# Tuning a nanobody against a Spiroplasma stress response protein

A lone tryptophan, set on a strand near helices bearing both aliphatic and charged side chains, was the landmark of this site. The target was an Asp23/Gls24 family envelope stress response protein from Spiroplasma, and the binder was a nanobody. All complexes were modelled, so each binding outcome is a prediction rather than a measurement.

Target sequence: MYITLEKNSLGDIQIEDQLIKKIIHKDIKSNIDETLNLDVRVVWEHETTLFINIVINIEDRNNFSIDQNKIINSTYELIKKTIGIQPKTVSVSFV

Starting nanobody: QVQLVESGGGLVQAGGSLRLSCAASRRTGYFVIDAWFRQAPGKEREFVAKIDNIDGTTTYGDSVKGRFTISRDNAEYLVYLQMDSLKPEDTAVYYCAALVLQFLGGKLRVNLYWGQGTQVTVSS

Backbone model:
């Protein structure tokens, strides 16, 4: 029995991608910078090749400092350690 | 692949306490949710407690709220159910369950695993 899947399926059938996004989002906020406003995008090619894009929403462009390499490296390491795959790319974008 | 094993069940007097443990014999993937269920003879399986391991949120069934506490020891990869103020109505086989995000068979999947269960008997 999936104890949470039925409730989550009311509006979205891609639970696996949502969980990856949540895991990455929580990792960045907990271990790098809890004040970041970010979204995570996940794309699969042929179900086996994973692309990750971390989109950071910048409230004040004159007053921000972000270590992109730390975010990228931490995300690669997290996904490899937790689910055993190496993403093809991890990138950071700003909006 | 993931095997869950409960321990800590037994016989206890009403008003007493007991702590159940759930161990994963093999840790692969990301454990998204750990949960406890129970089943008394002649009844359907009943939700007891869950912990969401992404955000730390805990949820309890109405019949155990305020008496039972779910917790997790990440260092030892153990999940606990602390059962206080036990009643004869708590007599059941208790099962741990885990919802695990895994890359398995070339595909990312969410799989549900169950333990074999441990008997808790609360005497009046």
């Amino acid at each position: 029995m999936y104890i949470t899947l039925e409730k989550n399926s009311l509006g979205d059938i891609q639970i696996e991608d949502q969980l990856i996004k949540k895991i990455i989002h929580k990792d960045i906020k907990s271990n790098i910078d809890e004040t970041l406003n970010l979204d995570v995008r996940v794309v699969w090619e042929h179900e086996t090749t994973l692309f990750i894009n971390i989109v950071i929403n910048i409230e004040d462009r004159n007053n921000f400092s972000i270590d992109q390499n730390k975010i990228i490296n931490s995300t690669y390491e997290l996904i490899k350690k937790t689910i055993g795959i190496q993403p093809k790319t991890v990138s950071v974008s700003f909006v | 692949q993931v095997q869950l094993v409960e321990s800590g069940g037994g016989l206890v007097q009403a008003g007493g306490s007991l702590r159940l443990s759930c161990a994963a014999s093999r840790r692969t993937g990301y454990f998204v949710i750990d949960a406890w269920f129970r089943q008394a003879p002649g009844k359907e399986r009943e939700f007891v407690a869950k912990i969401d391991n992404i955000d730390g949120t805990t949820t309890y069934g109405d019949s155990v709220k305020g008496r039972f506490t779910i917790s997790r020891d990440n260092a030892e990869y153990l999940v606990y159910l602390q059962m206080d103020s036990l009643k004869p109505e708590d007599t059941a086989v208790y099962y741990c369950a885990a919802l695990v995000l895994q890359f398995l068979g070339g595909k990312l999947r969410v799989n549900l695993y169950w333990g074999q269960g441990t008997q808790v008997t609360v005497s009046s």

Numbering runs sequentially along each chain, not by an antibody scheme. At the start, the binder's CDR3 loop laid Phe103 and Leu108 against that tryptophan, Trp44, and Leu101 and Val110 against target Glu16. CDR1 and CDR2 covered the target helix from Leu19 to Lys26, while binder Ile33 and Phe37 met the target's N-terminus. Each mutant was built on the running best and compared with it.

## Isoleucine 54 to tryptophan, lysine 107 to arginine

With Trp54 in CDR2 and Arg107 in CDR3, computed binding went down. Ile54 had rested on target Lys22, Ile23 and Lys26. The indole, perhaps too bulky here, packed only on Lys22, although its backbone hydrogen-bonded to Lys26. Either residue at 107 merely grazed target Glu47.

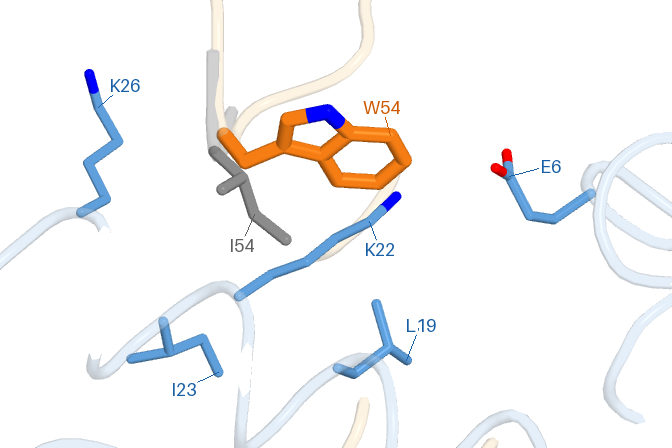
Isoleucine 54 to tryptophan, with the old side chain gray, the new one orange, and target residues including Lys22, Ile23 and Lys26 blue. The close-ups each come from a single predicted structure, whose polar contacts are dashed; the text follows the consensus of the predictions, so the two can differ.

## Tyrosine 30 to phenylalanine, leucine 108 to glutamine

Pairing Phe30 in CDR1 with Gln108 in CDR3 was predicted to be severely damaging, and no reliable pose emerged. Leu108 had lain against target Glu16, Ile20 and Trp44, a largely greasy patch that probably suits an amide poorly. The loss of Tyr30's hydroxyl could also have contributed.

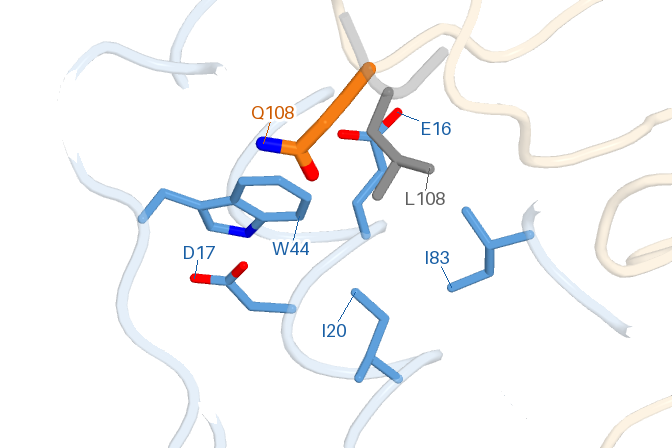
Leucine 108 to glutamine, with target Glu16, Ile20 and Trp44.

## Tyrosine 30 to asparagine

Asn30 alone lowered computed binding. The shorter side chain kept target Thr82 but lost Ile23, suggesting that the ring had supplied useful nonpolar surface. New salt bridges from binder Asp52 and Asp55 to target Lys22 did not compensate.

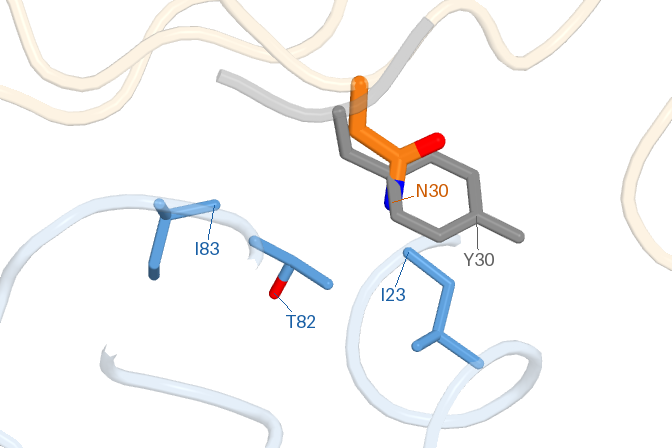
Tyrosine 30 to asparagine, beside target Ile23, Thr82 and Ile83.

## Threonine 58 to leucine, valine 110 to arginine

Computed binding went up with Leu58 in CDR2 and Arg110 in CDR3, and both were carried forward. Arg110 kept valine's packing and backbone hydrogen bond with target Glu16, added a salt bridge to it, and reached target Ile15 and Leu19.

The pose shifted, bringing backbone hydrogen bonds from binder Gly29, Asn53 and Phe103 to target Thr82, Lys26 and Ile83, respectively. Position 58 made no lasting contact, so arginine was the likelier contributor, though it was not tested alone.

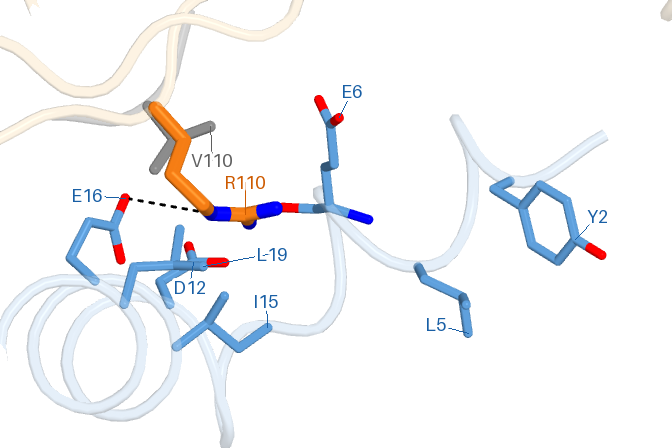
Valine 110 to arginine, with target Ile15, Glu16 and Leu19.

## Tyrosine 30 to leucine, arginine 110 to alanine

The swaps to Leu30 and Ala110 were predicted to be damaging. Alanine gave up the salt bridge to target Glu16 and the packing on Ile15 and Leu19, while leucine held target Ile23 but lost Thr82. Either loss could explain the decline.

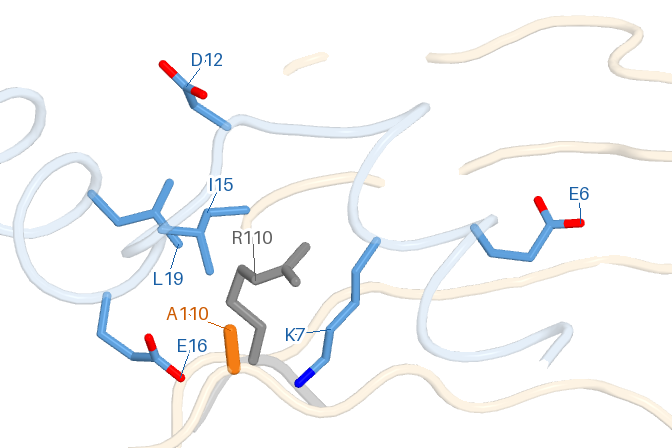
Arginine 110 to alanine, near target Ile15, Glu16 and Leu19.

## Isoleucine 33 to valine, arginine 110 to valine

Valine at both 33, in CDR1, and 110 brought computed binding down. Val33 picked up target Met1, but the arginine's salt bridge and wider packing disappeared, and binder Phe103 let go of target Ile83. Leu58 was still present, which again pointed to arginine for the earlier gain.

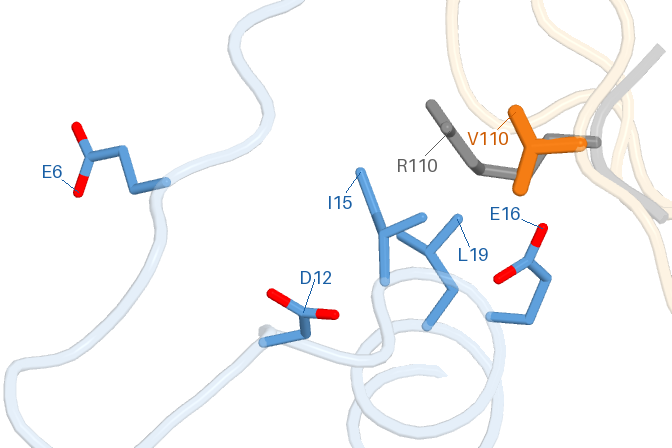
Arginine 110 to valine, with target Ile15, Glu16 and Leu19.

## Leucine 101 to arginine

Computed binding fell sharply with Arg101 in CDR3, and the binder could not be placed with confidence. Leu101 had nestled among target Glu16, Leu19, Ile20 and Ile83. Despite the nearby glutamate, that mostly hydrophobic hollow probably could not house a long, charged side chain.

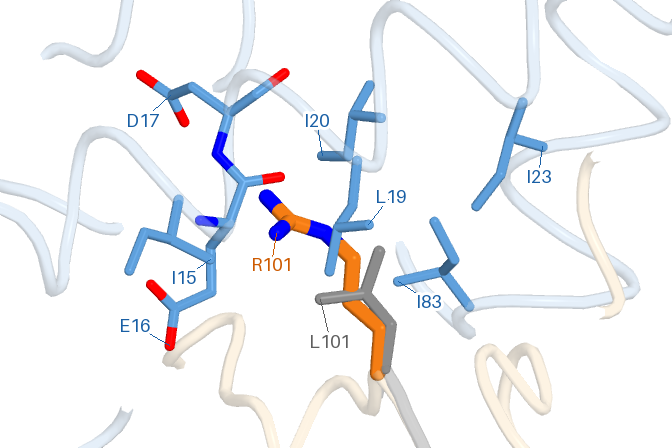
Leucine 101 to arginine, laid onto the earlier pose among target Glu16, Leu19, Ile20 and Ile83.

## Asparagine 53 to serine, arginine 110 to valine

Combining Ser53 in CDR2 with Val110 was predicted to be damaging. Serine preserved the backbone hydrogen bond to target Lys26. Valine again lacked the salt bridge to target Glu16 and the reach to Ile15 and Leu19, making it the more plausible cause.

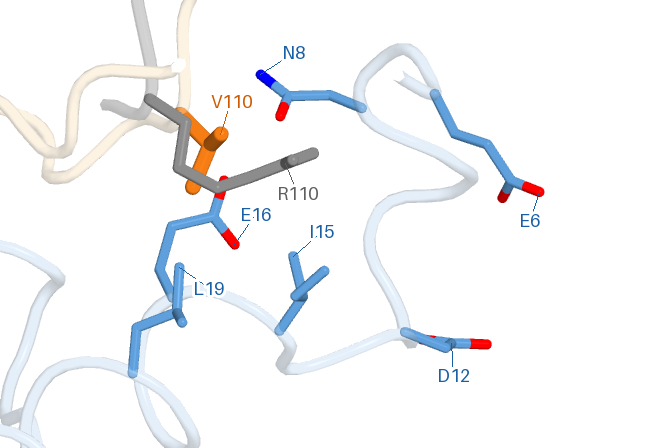
Arginine 110 to valine, beside target Asp12, Ile15, Glu16 and Leu19.

## Leucine 99 to arginine, leucine 101 to tyrosine

Placing Arg99 and Tyr101 in CDR3 sent computed binding far down and left the pose uncertain. Leu99 had made no consistent contact, whereas Leu101 had filled the hollow by target Leu19 and Ile83. Tyrosine may have overcrowded it, although the added charge could also have mattered.

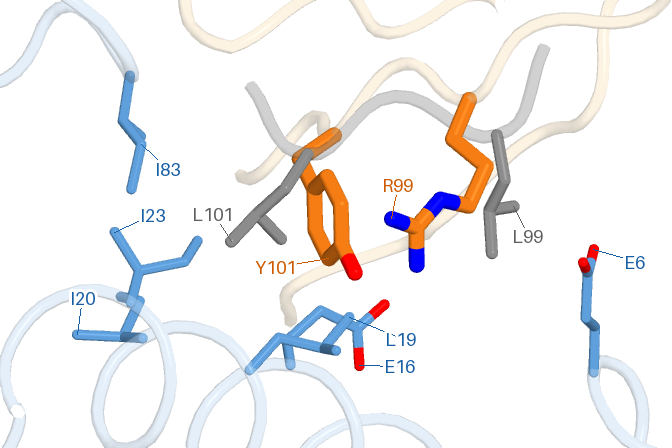
Leucine 101 to tyrosine and leucine 99 to arginine, laid onto the earlier pose near target Glu6, Leu19 and Ile83.

## Aspartate 34 to threonine, phenylalanine 103 to tryptophan

Thr34 in CDR1 with Trp103 in CDR3 was predicted to be advantageous, and this mutant became the running best. Trp103 retained phenylalanine's contacts with target Trp44, Ile83 and Ile85, including the main-chain hydrogen bond to Ile83, and extended to Thr48 and Gly84. The larger ring plausibly covered this patch better. Position 34 had no steady contact, but removing its charge may have helped indirectly.

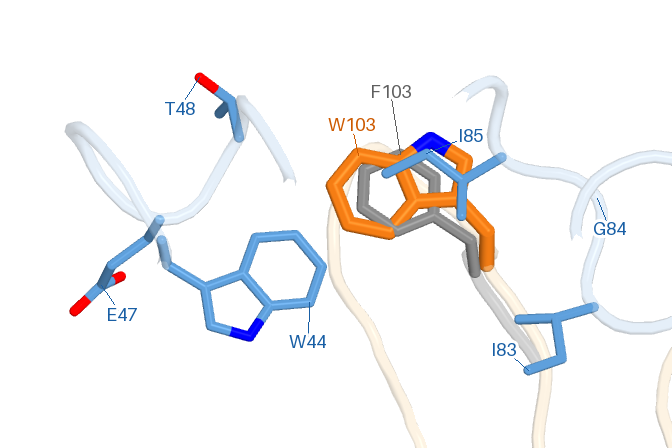
Phenylalanine 103 to tryptophan, with target Trp44, Thr48, Ile83, Gly84 and Ile85.

## Leucine 101 to tyrosine, leucine 108 to valine

Computed binding dropped steeply for the mutant bearing Tyr101 and Val108, which had no dependable pose. Between them, the leucines had covered target Glu16, Leu19, Ile20, Trp44 and Ile83. Enlarging one and shortening the other probably spoiled that fit.

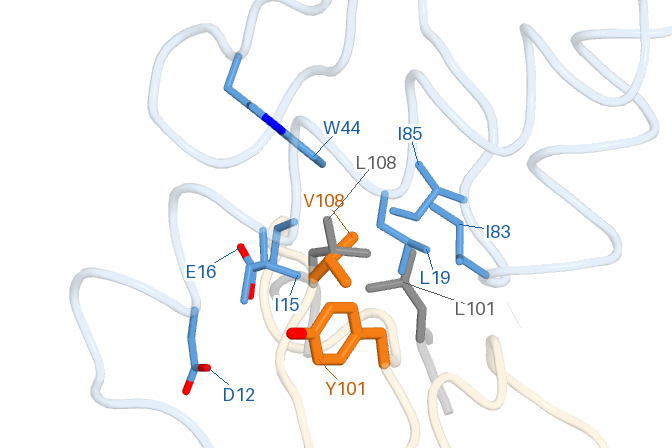
Leucine 101 to tyrosine and leucine 108 to valine, with target Glu16, Leu19, Trp44 and Ile83.

## Glycine 29 to alanine, isoleucine 33 to arginine

Introducing Ala29 and Arg33 into CDR1 was predicted to be very damaging, with the docking left unresolved. Gly29 had hydrogen-bonded to the backbone of target Thr82, and Ile33 had touched target Leu5. Alanine may have disfavored a backbone shape open to glycine, or arginine may have fitted badly.

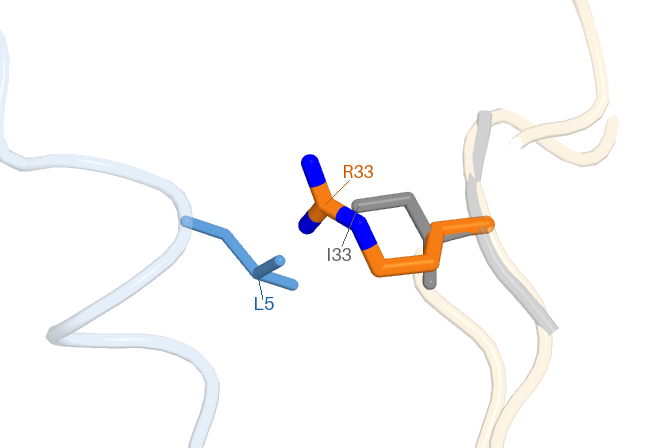
Isoleucine 33 to arginine, laid onto the earlier pose beside target Leu5.

## Tyrosine 30 to methionine

With Met30, computed binding went down a long way. Methionine still lay on target Ile23 and Thr82 and even gained a backbone hydrogen bond to Thr82, so its own contacts did not explain the fall. Elsewhere, binder Gly29 and Trp103 lost their backbone bonds to target Thr82 and Ile83, hinting that tyrosine had helped position both loops.

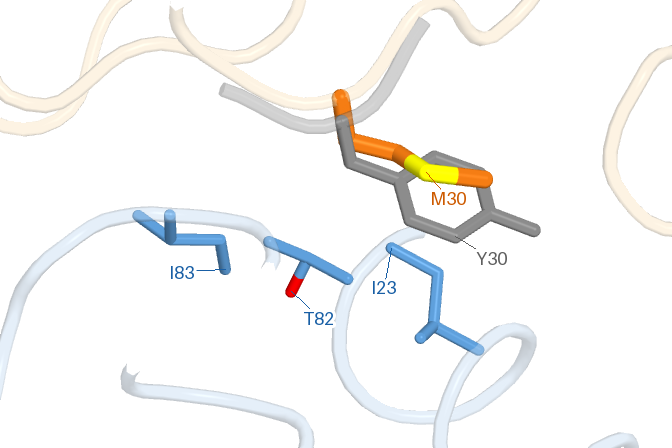
Tyrosine 30 to methionine, with target Ile23, Thr82 and Ile83.

## Leucine 101 to isoleucine, tryptophan 103 to threonine

Ile101 together with Thr103 was predicted to be highly damaging, and no convincing complex was found. Threonine could hardly replace the indole's spread from target Trp44 to Ile85, and isoleucine's branching near the backbone may have fitted poorly by target Leu19.

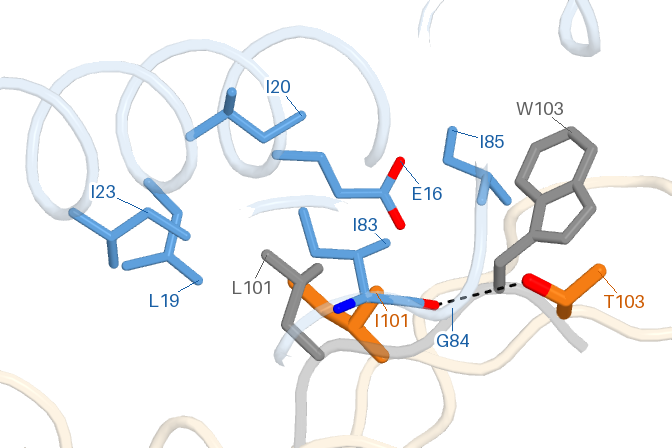
Tryptophan 103 to threonine and leucine 101 to isoleucine, near target Leu19, Ile83 and Ile85.

## Leucine 108 to asparagine, leucine 112 to phenylalanine

The CDR3 swaps to Asn108 and Phe112 cut computed binding heavily, leaving the binder's placement in doubt. As with glutamine, an amide had replaced the leucine facing target Ile20 and Trp44. Leu112 had touched target Tyr2, however, so the blame could not be assigned cleanly.

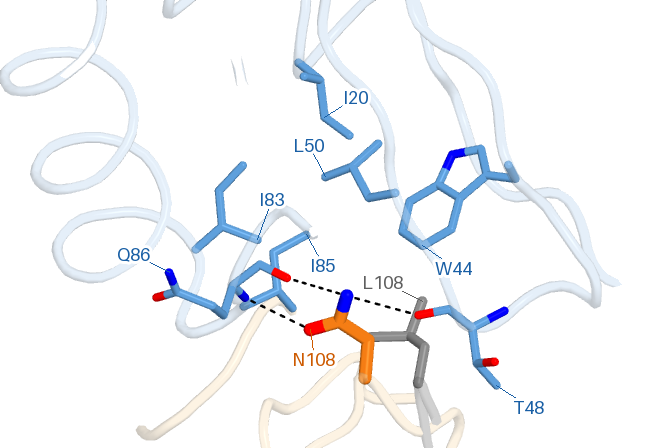
Leucine 108 to asparagine, with target Ile20, Trp44 and Ile83.

## Valine 32 to tryptophan, leucine 101 to methionine

Trp32 in CDR1 and Met101 were together predicted to be strongly damaging. Tryptophan kept valine's contact with target Leu19 and added Glu6 and Ile15, while methionine retained leucine's partners. Binder Trp103 lost its backbone bond to target Ile83, so the extra bulk may have nudged CDR3 out of place.

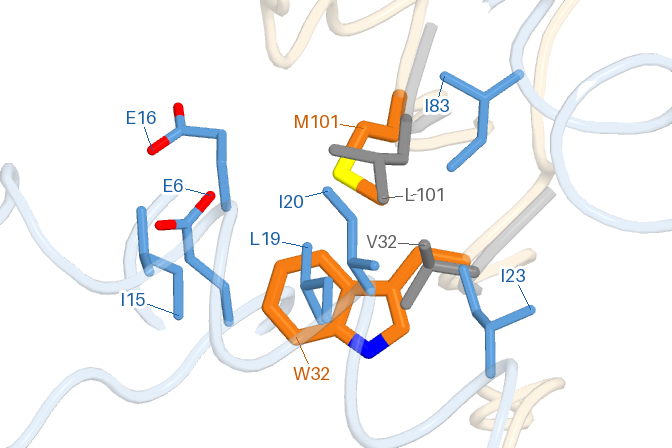
Leucine 101 to methionine and valine 32 to tryptophan, with target Glu6, Ile15, Leu19 and Ile83.

## Isoleucine 33 to lysine

Lys33 was predicted to be tolerated, with no clear change, and was not kept. Packing on target Leu5 disappeared, while binder Asn53 regained its backbone bond to target Lys26. Tolerance of a positive charge here cast more suspicion on Ala29 in the earlier pair.

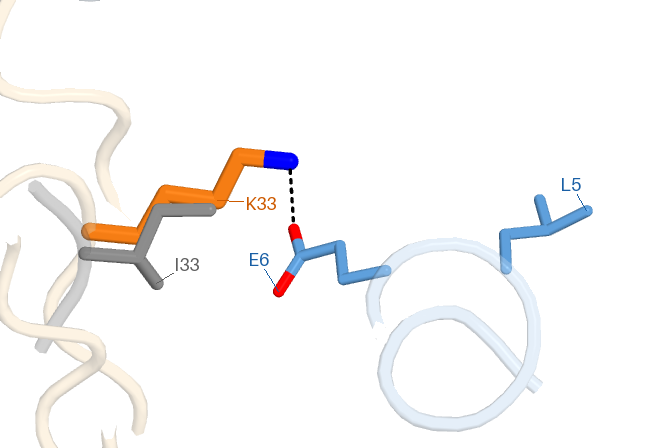
Isoleucine 33 to lysine, near target Leu5 and Glu6.

## Leucine 99 to glutamate

Glu99 raised computed binding and joined the running best. Where leucine had found no stable partner, glutamate lay against target Tyr2 and hydrogen-bonded to the backbone of Ile3 and Thr4 and to the Thr4 side chain. A carboxylate suits the free amide groups at the start of a helix, which probably explained the gain. The pose shifted too, with binder Ile33 meeting target Ile3 and binder Arg110 leaving target Leu19.

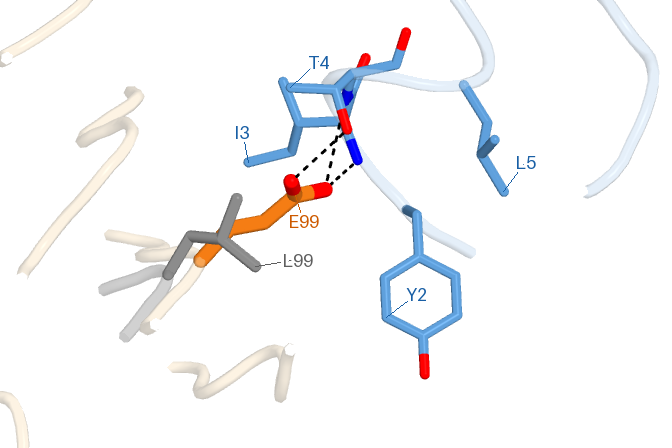
Leucine 99 to glutamate, with target Tyr2, Ile3, Thr4 and Leu5.

## Isoleucine 33 to valine, threonine 59 to asparagine

Computed binding held about level with Val33 in CDR1 and Asn59 in CDR2, so the running best stood. Valine kept target Ile3 but lost Thr4, and position 59 made no regular contact. Salt bridges from binder Asp52 and Asp55 to target Lys22 appeared without evident benefit.

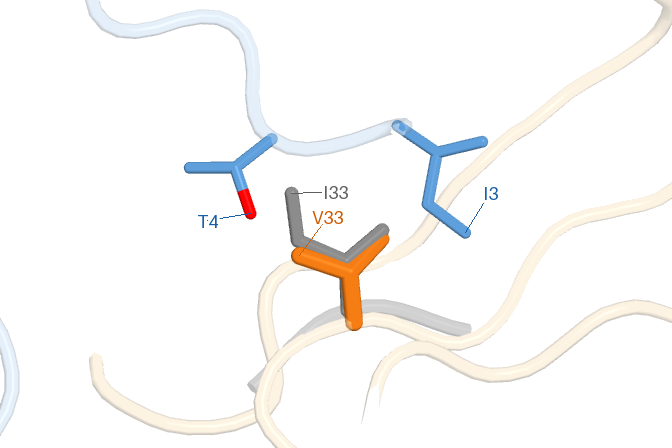
Isoleucine 33 to valine, beside target Ile3 and Thr4.

## The final design and what the predictions favor

The best design overall carried Thr34, Leu58, Glu99, Trp103 and Arg110. Its computed binding was far above that of the start, and its interface was modelled with confidence.

Final nanobody: QVQLVESGGGLVQAGGSLRLSCAASRRTGYFVITAWFRQAPGKEREFVAKIDNIDGTLTYGDSVKGRFTISRDNAEYLVYLQMDSLKPEDTAVYYCAAEVLQWLGGKLRRNLYWGQGTQVTVSS

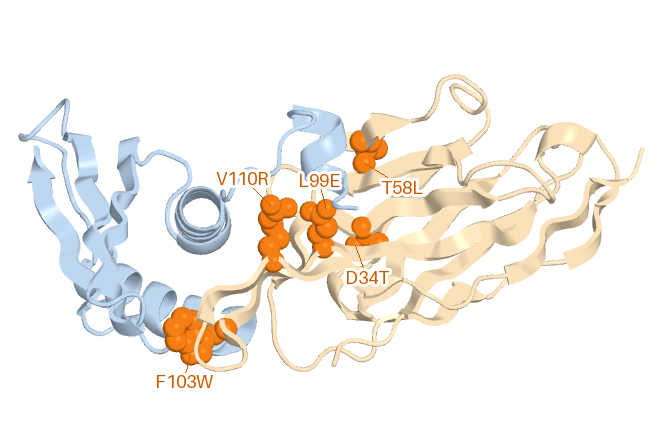
The whole final complex, with the target pale blue, the binder pale orange and the side chains that differ from the start as orange spheres.

The predictions favored a hydrophobic CDR3 core: leucine at 101 against target Glu16 and Ile83, leucine at 108 against target Ile20 and Trp44, and a large aromatic at 103 whose backbone bonded to target Ile83. Beside it, they favored tyrosine at binder position 30, and probably glycine at 29, against target Thr82.

Around that core, they favored charged side chains with specific partners. Binder Glu99, the only gain traced to a single swap, engaged the target's N-terminal backbone. Arginine at 110 lay along target Ile15 and Glu16, although its salt bridge was absent from the final model, so its reach may have mattered as much as its charge. Binder position 33 was forgiving.

The predictions argued against charging or reshaping Leu101 and against replacing Tyr30 with a nonaromatic residue. On the weaker evidence of paired swaps, they also disfavored amides at 108, small residues at 103 or 110, and tryptophan at 32 or 54. Extra contacts alone, including salt bridges to target Lys22, were no assurance of better computed binding.